Student: The target is a ferredoxin from Burkholderiales, and the binder is an antibody Fv.

Target sequence: MNPAGHEVEVRPQGWRFDARPGESLLRAAARAGIRLPSSCRNGTCRTCLCRLVAGEVAYLVEWPGVSADEKAQGWILPCVAQALAPVAIEAPQATPLPPKPPPSTLLTGARRA

Starting design: VH: QVQLQESGPGLVKPSETLSLTCTVSGFSLSKNSSHWVRQAPGKGLEWLGVIFYNEKTKYNTPFTSRLTISVDTSKNQFSLKLSSVTAADTAVYYCARSVTGMFDHWGQGTLVTVSS VL: EIVLTQSPDFQSVTPKEKVTITCRASQSVQKYLHWYQQKPDQSPKLLIKHAKTLESGIPSRFSGSGSGTDFTLTINSLEAEDAATYYCQQSYGSLRTFGQGTKLEIK

Predicted complex (target, then binder):
Amino acid sequence: MNPAGHEVEVRPQGWRFDARPGESLLRAAARAGIRLPSSCRNGTCRTCLCRLVAGEVAYLVEWPGVSADEKAQGWILPCVAQALAPVAIEAPQATPLPPKPPPSTLLTGARRA
Amino acid sequence: QVQLQESGPGLVKPSETLSLTCTVSGFSLSKNSSHWVRQAPGKGLEWLGVIFYNEKTKYNTPFTSRLTISVDTSKNQFSLKLSSVTAADTAVYYCARSVTGMFDHWGQGTLVTVSS
Amino acid sequence: EIVLTQSPDFQSVTPKEKVTITCRASQSVQKYLHWYQQKPDQSPKLLIKHAKTLESGIPSRFSGSGSGTDFTLTINSLEAEDAATYYCQQSYGSLRTFGQGTKLEIK
Repeated sequence: MNPAGHEVEVRPQGWRFDARPGESLLRAAARAGIRLPSSCRNGTCRTCLCRLVAGEVAYLVEWPGVSADEKAQGWILPCVAQALAPVAIEAPQATPLPPKPPPSTLLTGARRA
Repeated sequence: QVQLQESGPGLVKPSETLSLTCTVSGFSLSKNSSHWVRQAPGKGLEWLGVIFYNEKTKYNTPFTSRLTISVDTSKNQFSLKLSSVTAADTAVYYCARSVTGMFDHWGQGTLVTVSS
Repeated sequence: EIVLTQSPDFQSVTPKEKVTITCRASQSVQKYLHWYQQKPDQSPKLLIKHAKTLESGIPSRFSGSGSGTDFTLTINSLEAEDAATYYCQQSYGSLRTFGQGTKLEIK
């Protein structure tokens, strides 16, 4: 058990991962091999918008792009939200991430010269 | 509107089990975190524990062997049982919910006296 | 366990003065530090959430500052109704903890 972290459940897939203190749900999911929808990753484009089914989150930014009405309906931005308790989110478009390559094998957009 | 109300016996004998119930309205226990906090007369606030939406619990370290928090979502209630009580357990007991880490709503509190 | 230590324990204050209460955490709690006011025979009332954010309905004379380990609650121009005990509370760790409290009395 992670004494400072919290479990996140992704529905409907049933996937679970741990979120660390100060870590967005997006980043925690990626660390566990799960891709959540994202684009800007700073809370402005709303691509990561998903439903908080249960639990508690707080935002890592002062001006998340979620209206008061959307918050009341349970909408959150995982790219800038962290867990403050165990959470369950509805993210049917979440997919597995491919394994990360080792740093020494990185390729640029250009072919090796 | 969010409301929490504690209920239970105000007098408990030493070595017995203190048992309290919190009845809630205006929010769902199956979506929120629910807490017990106490305050001995003339003393500060002491967090006892939490039950989360998934019914997992976390207890403050001194209470891990004596405290049980449980929930009955069909009755909109969560409960506290504290076993083997002594005079040191005399306190006002509050139930509360947390939202984004803080306790935004509290019950009115109920005094429980442990007296031989 | 994250210990919160408030200072001072007691303060006798004059109306209209500025009052500062501190809360020090034994380890970083980032911004997850909250302030409550408790008057005699009442439940605690949330004043400030996440170090700096004033709860709805709380007078603007209350403000909070800090992050990490050192936090401050400030009352600008104290009013008689502000005589109460004030608590900080952290929600960074899985165990919640409160400071020991600061009692303000009016001279």

How does this design sit on the target?

Tutor: The structures and outcomes here are all computed, and none has been measured. Numbering runs sequentially along each chain.

Target Glu56 takes hydrogen bonds from VH Ser33 and Ser98 and from the backbone of VH Thr100 and Gly101. VH Phe52 and Tyr53, in CDR-H2, cover a nonpolar patch formed by target Ala54 and Ala85 through Ala88. VH Lys31 pairs backbones with target Gly55, while the VL loops reach target Pro21, Tyr59, Gln82 and Leu84.

Student: The first mutant changes VH Phe52 to Tyr and VH Thr100 to Gln. The phenylalanine rests on target Ala85 and Pro86, and the threonine's backbone bonds to Glu56. What happens?

Tutor: Predicted affinity is higher, so this becomes the working design. Both new residues keep the old contacts, which leaves the gain unexplained, and neither change can be credited alone.

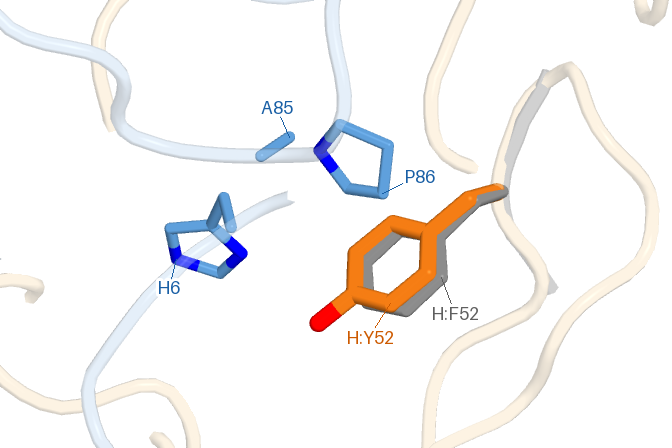
VH Phe52 to Tyr, with the old side chain gray, the new one orange, and target His6, Ala85 and Pro86 blue. These views use one predicted model apiece and draw its polar contacts as dashes; the discussion ignores those that don't recur across predictions.

Student: What about VH Tyr52 to Arg with VH Val99 to Ile? The tyrosine covers target Ala85 and Pro86, and the valine grazes Glu56.

Tutor: This is a far poorer predicted binder and is set aside. It has no reliable modelled placement, so its contacts are unknown. A flexible, charged arginine may be a poor substitute for a ring on that nonpolar patch.

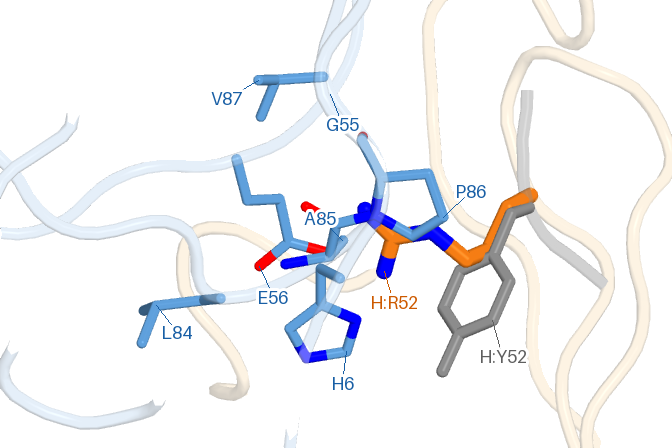
VH Tyr52 to Arg, laid onto the earlier design's pose near target Glu56, Ala85 and Pro86.

Student: Next come VH Tyr59 to Leu and VL Tyr32 to Phe. The first has no lasting target contact; the second lies against target Ala58 and Gln82 and hydrogen bonds to Gln82.

Tutor: The pair is predicted to be helpful, and both changes carry forward. VL Phe32 now meets target Ala58 and Tyr59. New hydrogen bonds join the VH Val99 backbone to target Glu56, and VL Lys31 to the target Val61 backbone. Losing the hydroxyl may let the loops settle differently, though the VH change could also contribute.

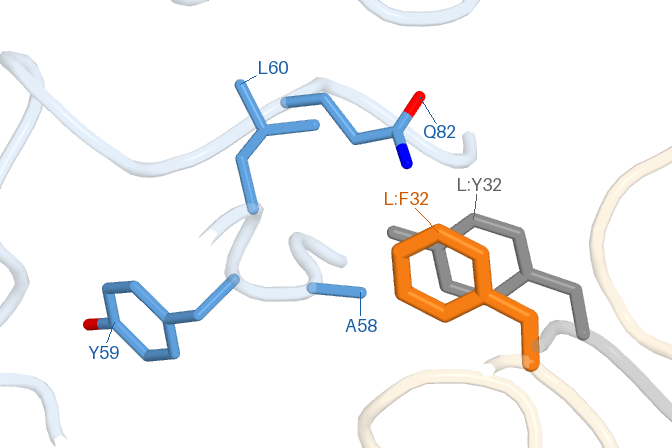
VL Tyr32 to Phe beside target Ala58, Tyr59 and Gln82.

Student: VH Tyr53 lies across target Ala54, Pro86 and Val87, and VH Asn54 touches Pro86. What if we change Tyr53 to Thr and Asn54 to Phe?

Tutor: Predicted affinity is much lower, and the working design stays. No dependable complex emerges. Threonine may be too short to cover the patch, or phenylalanine may crowd it.

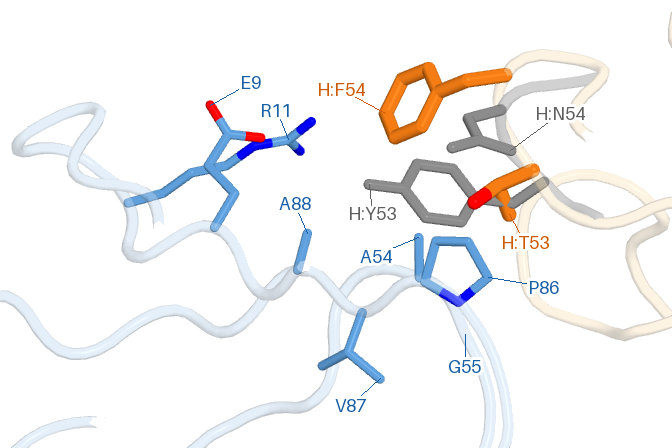
VH Tyr53 to Thr and Asn54 to Phe near target Ala54, Pro86 and Val87.

Student: And VH Tyr52 to Gly with VH Lys58 to Leu? The ring sits on target Ala85 and Pro86, while the lysine just reaches Pro3.

Tutor: That is predicted to be very harmful, so neither is kept. The binding arrangement is uncertain, but glycine removes the side chain and could also loosen the loop.

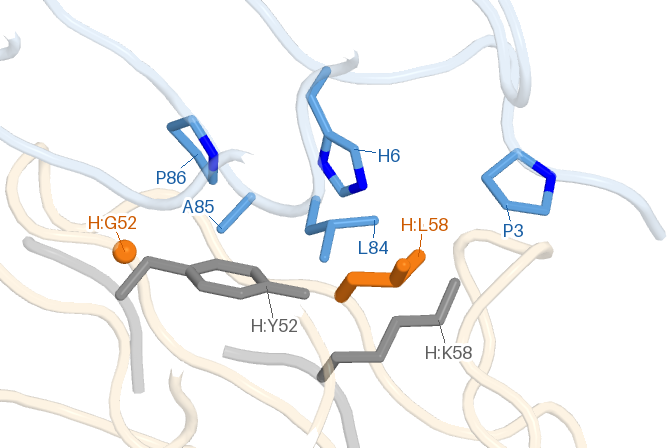
VH Tyr52 to Gly and Lys58 to Leu near target Pro3, Ala85 and Pro86.

Student: VH Gln100 bonds to target Glu56 through its backbone. How does Gln100 to Glu fare alone?

Tutor: It gives a better predicted binder and joins the working design. VH Glu100 keeps the backbone bond, lies against target Tyr59 and Lys71, and forms a salt bridge with that lysine. Glutamine and glutamate are nearly the same size, so charge is the likely reason.

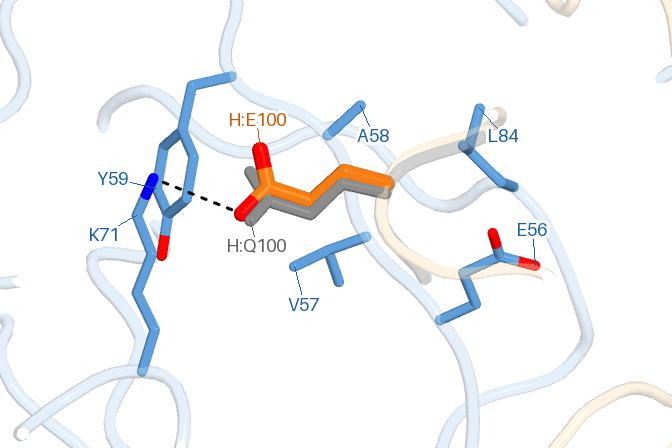
VH Gln100 to Glu among target Glu56, Tyr59 and Lys71.

Student: Consider VH Tyr52 to Leu with VL Lys31 to Tyr. The old ring covers target Ala85 and Pro86, and the lysine bonds to the backbones of target Tyr59 and Val61.

Tutor: Predicted affinity is far lower, and the mutant is dropped. VH Leu52 holds target Pro86 but loses Ala85. VL Tyr31 bonds to the backbones of target Tyr59 and Leu60 and leans on Leu60, while VH Glu100 loses its packing against target Lys71. Either change could be responsible.

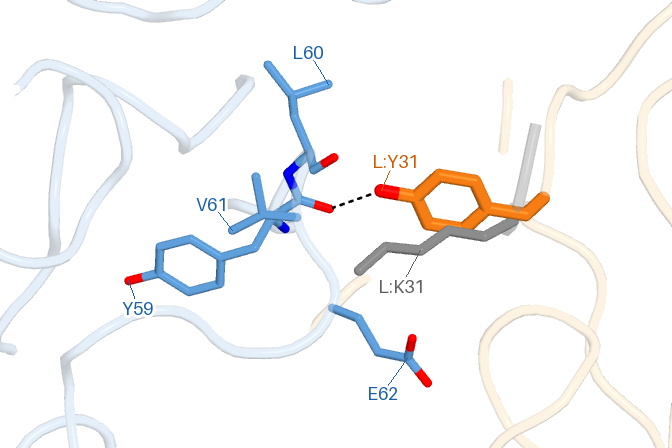
VL Lys31 to Tyr alongside target Tyr59, Leu60 and Val61.

Student: What of VH Lys31 to Trp with VL Phe32 to Tyr? This lysine touches target Ala54 and pairs backbones with Gly55; the phenylalanine touches target Ala58.

Tutor: Together they are predicted to be very harmful and are left out. VH Trp31 instead bonds to the target Val53 backbone and contacts Gln73 and Gly74, while VH Ser30 takes over the Gly55 pairing. VL Tyr32 bonds to target Gln82 and the Tyr59 backbone. The bulky tryptophan may displace CDR-H1, but its effect is not isolated.

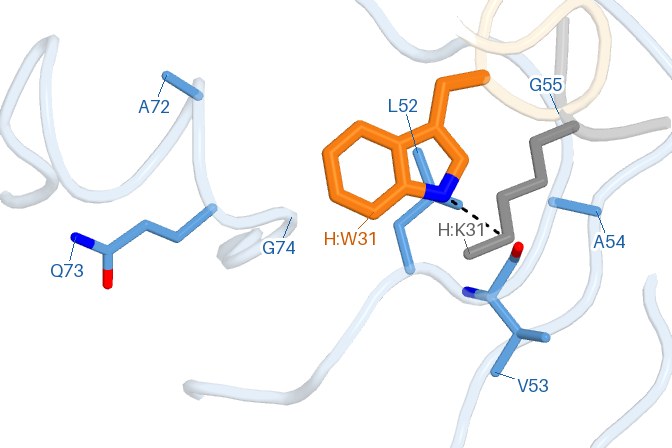
VH Lys31 to Trp near target Val53, Ala54, Gly55 and Gln73.

Student: Another mutant has VH Glu100 to Gln and VL Tyr92 to Phe. The glutamate contacts target Glu56, Tyr59 and Lys71; the tyrosine has no consistent partner in the working design.

Tutor: It is a poorer predicted binder and is not adopted. VH Gln100 keeps its backbone bond and touches target Ala58, and VL Phe92 meets target Pro21. The Lys71 salt bridge disappears, as does one between VL Arg96 and target Glu56. Those lost charge pairs plausibly explain the decline.

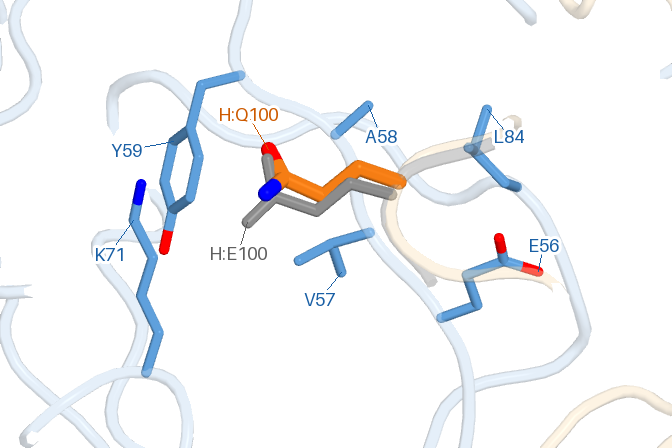
VH Glu100 to Gln with target Glu56, Ala58 and Lys71.

Student: VH Asn54 rests against target Pro86. What does Asn54 to Met do?

Tutor: Predicted affinity is lower, so asparagine stays. Methionine still touches Pro86, and VH Glu100 adds contact with target Ala58. The contacts do not explain the loss.

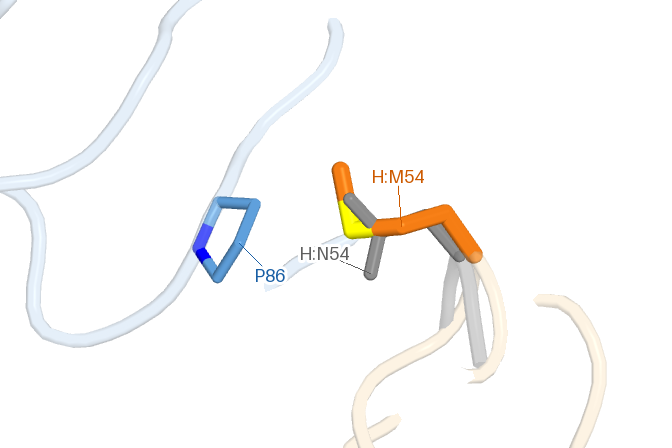
VH Asn54 to Met beside target Pro86.

Student: How about VH Tyr52 to Leu with VH Lys58 to Tyr? The ring lies on target Ala85 and Pro86, and the lysine now bonds to the target Pro3 backbone.

Tutor: This is a much poorer predicted binder, and neither change is retained. Its position on the target is unresolved. Both mutants carrying VH Leu52 fare badly, casting suspicion on the missing ring, although each has a second change.

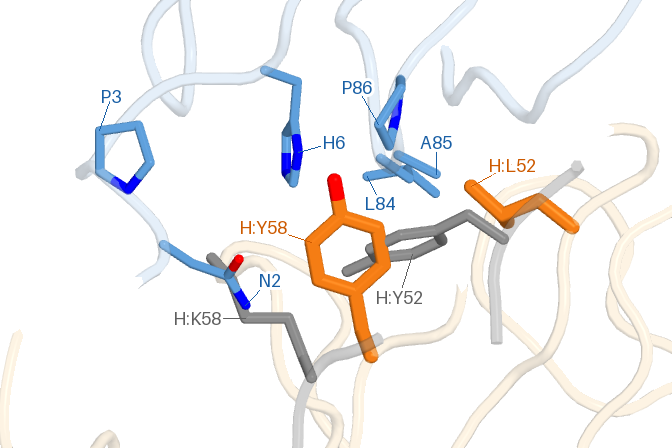
VH Tyr52 to Leu and Lys58 to Tyr near target Pro3, Ala85 and Pro86.

Student: Suppose we change VH Glu100 to Met and VL Ser91 to Val. The glutamate pairs with target Lys71, and the serine brushes Leu84.

Tutor: The combination is predicted to be harmful, so the working design stands. VH Met100 keeps the bond to target Glu56 and the Tyr59 contact but loses Lys71. VL Val91 still only brushes target Leu84. Nonpolar packing apparently cannot replace the salt bridge.

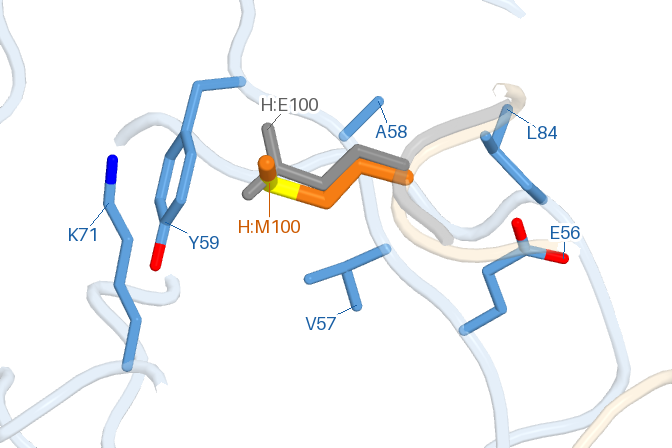
VH Glu100 to Met among target Glu56, Tyr59 and Lys71.

Student: VH Tyr53 spans target Ala54, Pro86 and Val87. What follows from Tyr53 to Leu alone?

Tutor: Predicted affinity is much lower, and the change is discarded. Leucine makes no persistent target contact. VH Lys31 also loses target Ala54 and Gly55, and VH Glu100 no longer packs against target Lys71. The ring seems both to cover the patch and to steady neighbouring contacts.

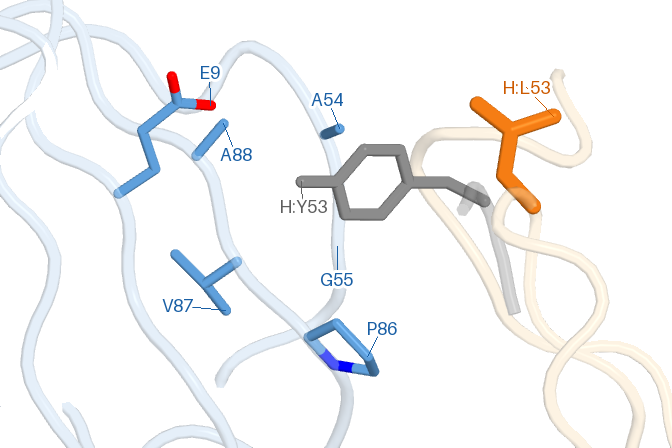
VH Tyr53 to Leu near target Ala54, Gly55, Pro86 and Val87.

Student: And VH Tyr52 to Glu by itself, where the ring meets target Ala85 and Pro86?

Tutor: It is predicted to be very harmful, so tyrosine remains. Glutamate touches only Pro86, and VH Asn54 loses that proline. VH Tyr53 gains target Ala88 and VL Arg96 bonds to the target Leu84 backbone, evidently without compensating. Placing a charge against a nonpolar surface is probably costly.

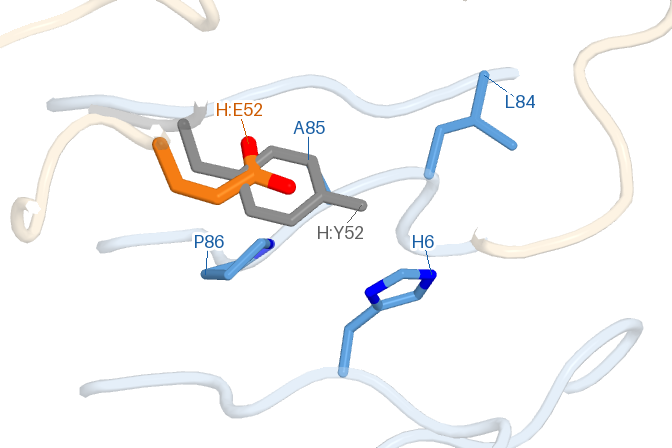
VH Tyr52 to Glu beside target Leu84, Ala85 and Pro86.

Student: What about VH Tyr52 to Ile, on those same target residues?

Tutor: This too is a far poorer predicted binder and is passed over. Isoleucine contacts target Ala54, Gly55 and Pro86 but not Ala85. VH Lys31 loses its hold and VH Tyr53 leaves Pro86, while VH Lys56 pairs with target Glu7 but nears the like charge of Arg16. Being nonpolar appears insufficient here; a flat ring probably fits better.

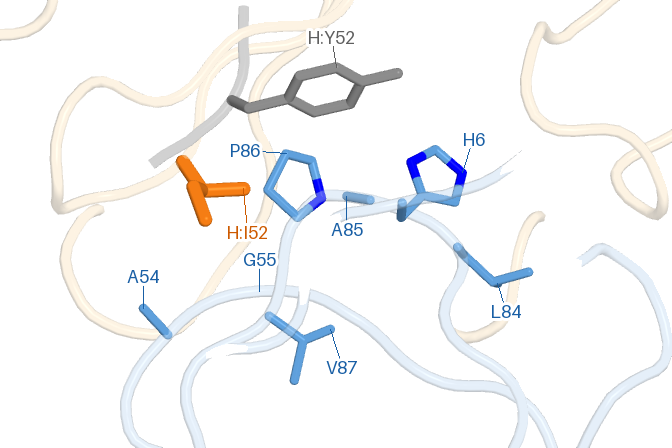
VH Tyr52 to Ile with target Ala54, Gly55, Ala85 and Pro86.

Student: Take VH Ser30 to Asn with VL Gln30 to Ile. The serine skims target Ala54, and the glutamine has no regular contact.

Tutor: They are predicted to be harmless but bring no clear gain, so neither carries forward. VH Asn30 still skims Ala54 and VL Ile30 finds no partner, as might be expected at the interface's edge.

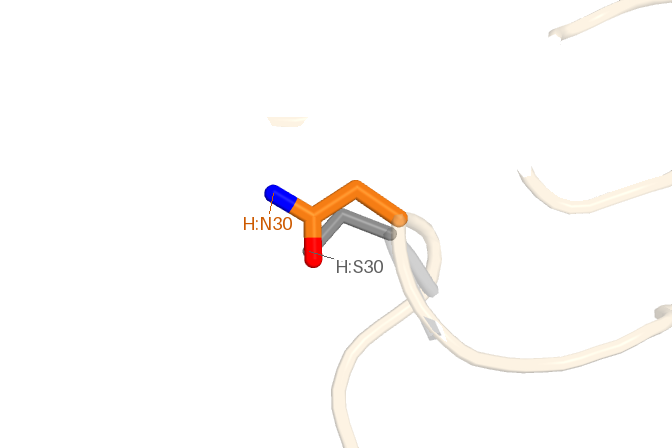
VH Ser30 to Asn, with no target residue close enough to draw.

Student: What happens with VL Lys31 to Arg and VL Tyr92 to Leu? The lysine bonds to the target Tyr59 and Val61 backbones, while the tyrosine lacks a steady partner.

Tutor: Predicted affinity is about the same, leaving the working design unchanged. VL Arg31 keeps both bonds and VL Leu92 grazes target Gln82, though VH Glu100 loses packing against target Lys71. Either long, basic side chain seems able to serve that stretch of backbone.

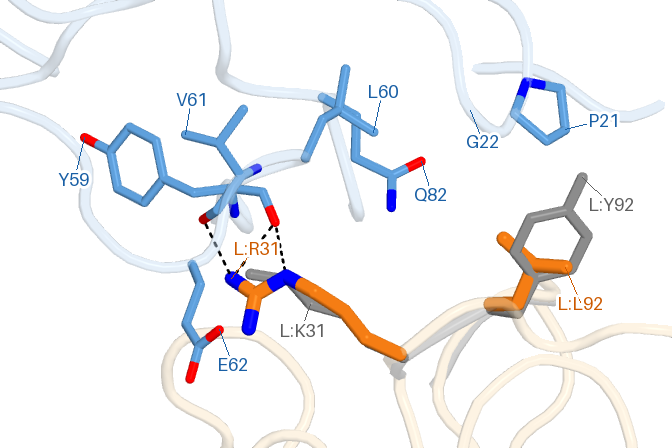
VL Lys31 to Arg and Tyr92 to Leu near target Pro21, Tyr59, Val61 and Gln82.

Student: And VH Tyr53 to Trp with VL Phe32 to Leu? The tyrosine covers target Ala54, Pro86 and Val87, and the phenylalanine touches Ala58.

Tutor: The pair is predicted to be helpful and enters the working design. VH Trp53 covers target Ala54, Pro86 and Ala88 and hydrogen bonds to the Pro86 backbone. VL Leu32 makes only glancing contacts, while VL Gln30 gains a bond to target Gln82. Tryptophan's broad ring and NH donor plausibly suit the patch, but the two changes cannot be separated.

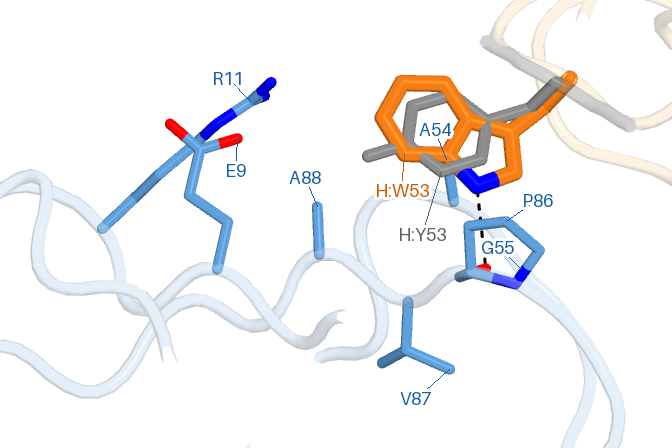
VH Tyr53 to Trp near target Ala54, Pro86, Val87 and Ala88.

Student: Which design ranks highest overall?

Tutor: That last mutant, a far better predicted binder than the start. It carries VH Tyr52, Trp53, Leu59 and Glu100 with VL Leu32, and its interface is modelled with confidence.

Final design: VH: QVQLQESGPGLVKPSETLSLTCTVSGFSLSKNSSHWVRQAPGKGLEWLGVIYWNEKTKLNTPFTSRLTISVDTSKNQFSLKLSSVTAADTAVYYCARSVEGMFDHWGQGTLVTVSS VL: EIVLTQSPDFQSVTPKEKVTITCRASQSVQKLLHWYQQKPDQSPKLLIKHAKTLESGIPSRFSGSGSGTDFTLTINSLEAEDAATYYCQQSYGSLRTFGQGTKLEIK

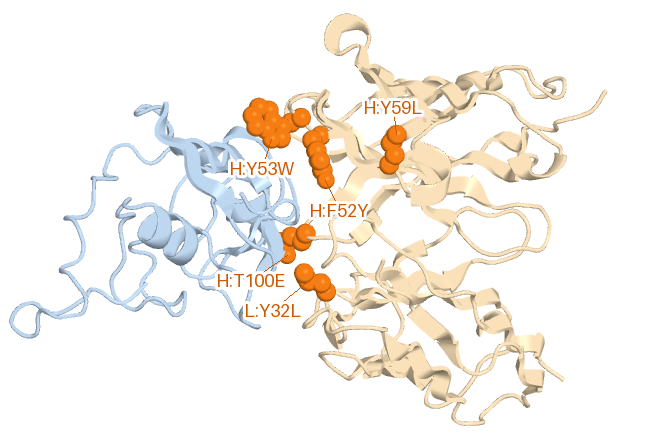
The whole final complex, with the target pale blue, the binder pale orange and side chains that differ from the start as orange spheres.

Student: So what does this target want from a binder?

Tutor: The predictions favor aromatic rings at VH 52 and 53 over the target's patch around Ala54, Ala85 and Pro86, with tyrosine and tryptophan in the best combination. They favor glutamate at VH 100, opposite target Lys71. Target Glu56 stays surrounded by VH Ser33, VH Ser98, the CDR-H3 backbone and VL Arg96. Lysine or arginine at VL 31 suits the target backbone near Val61, while VL 32 need not be aromatic.

They argue against small, aliphatic or charged residues at VH 52, a nonaromatic residue at VH 53, methionine in place of VH Asn54, and a neutral residue at VH 100. Bulky rings at position 31 of either chain also look risky, though that evidence comes only from paired changes.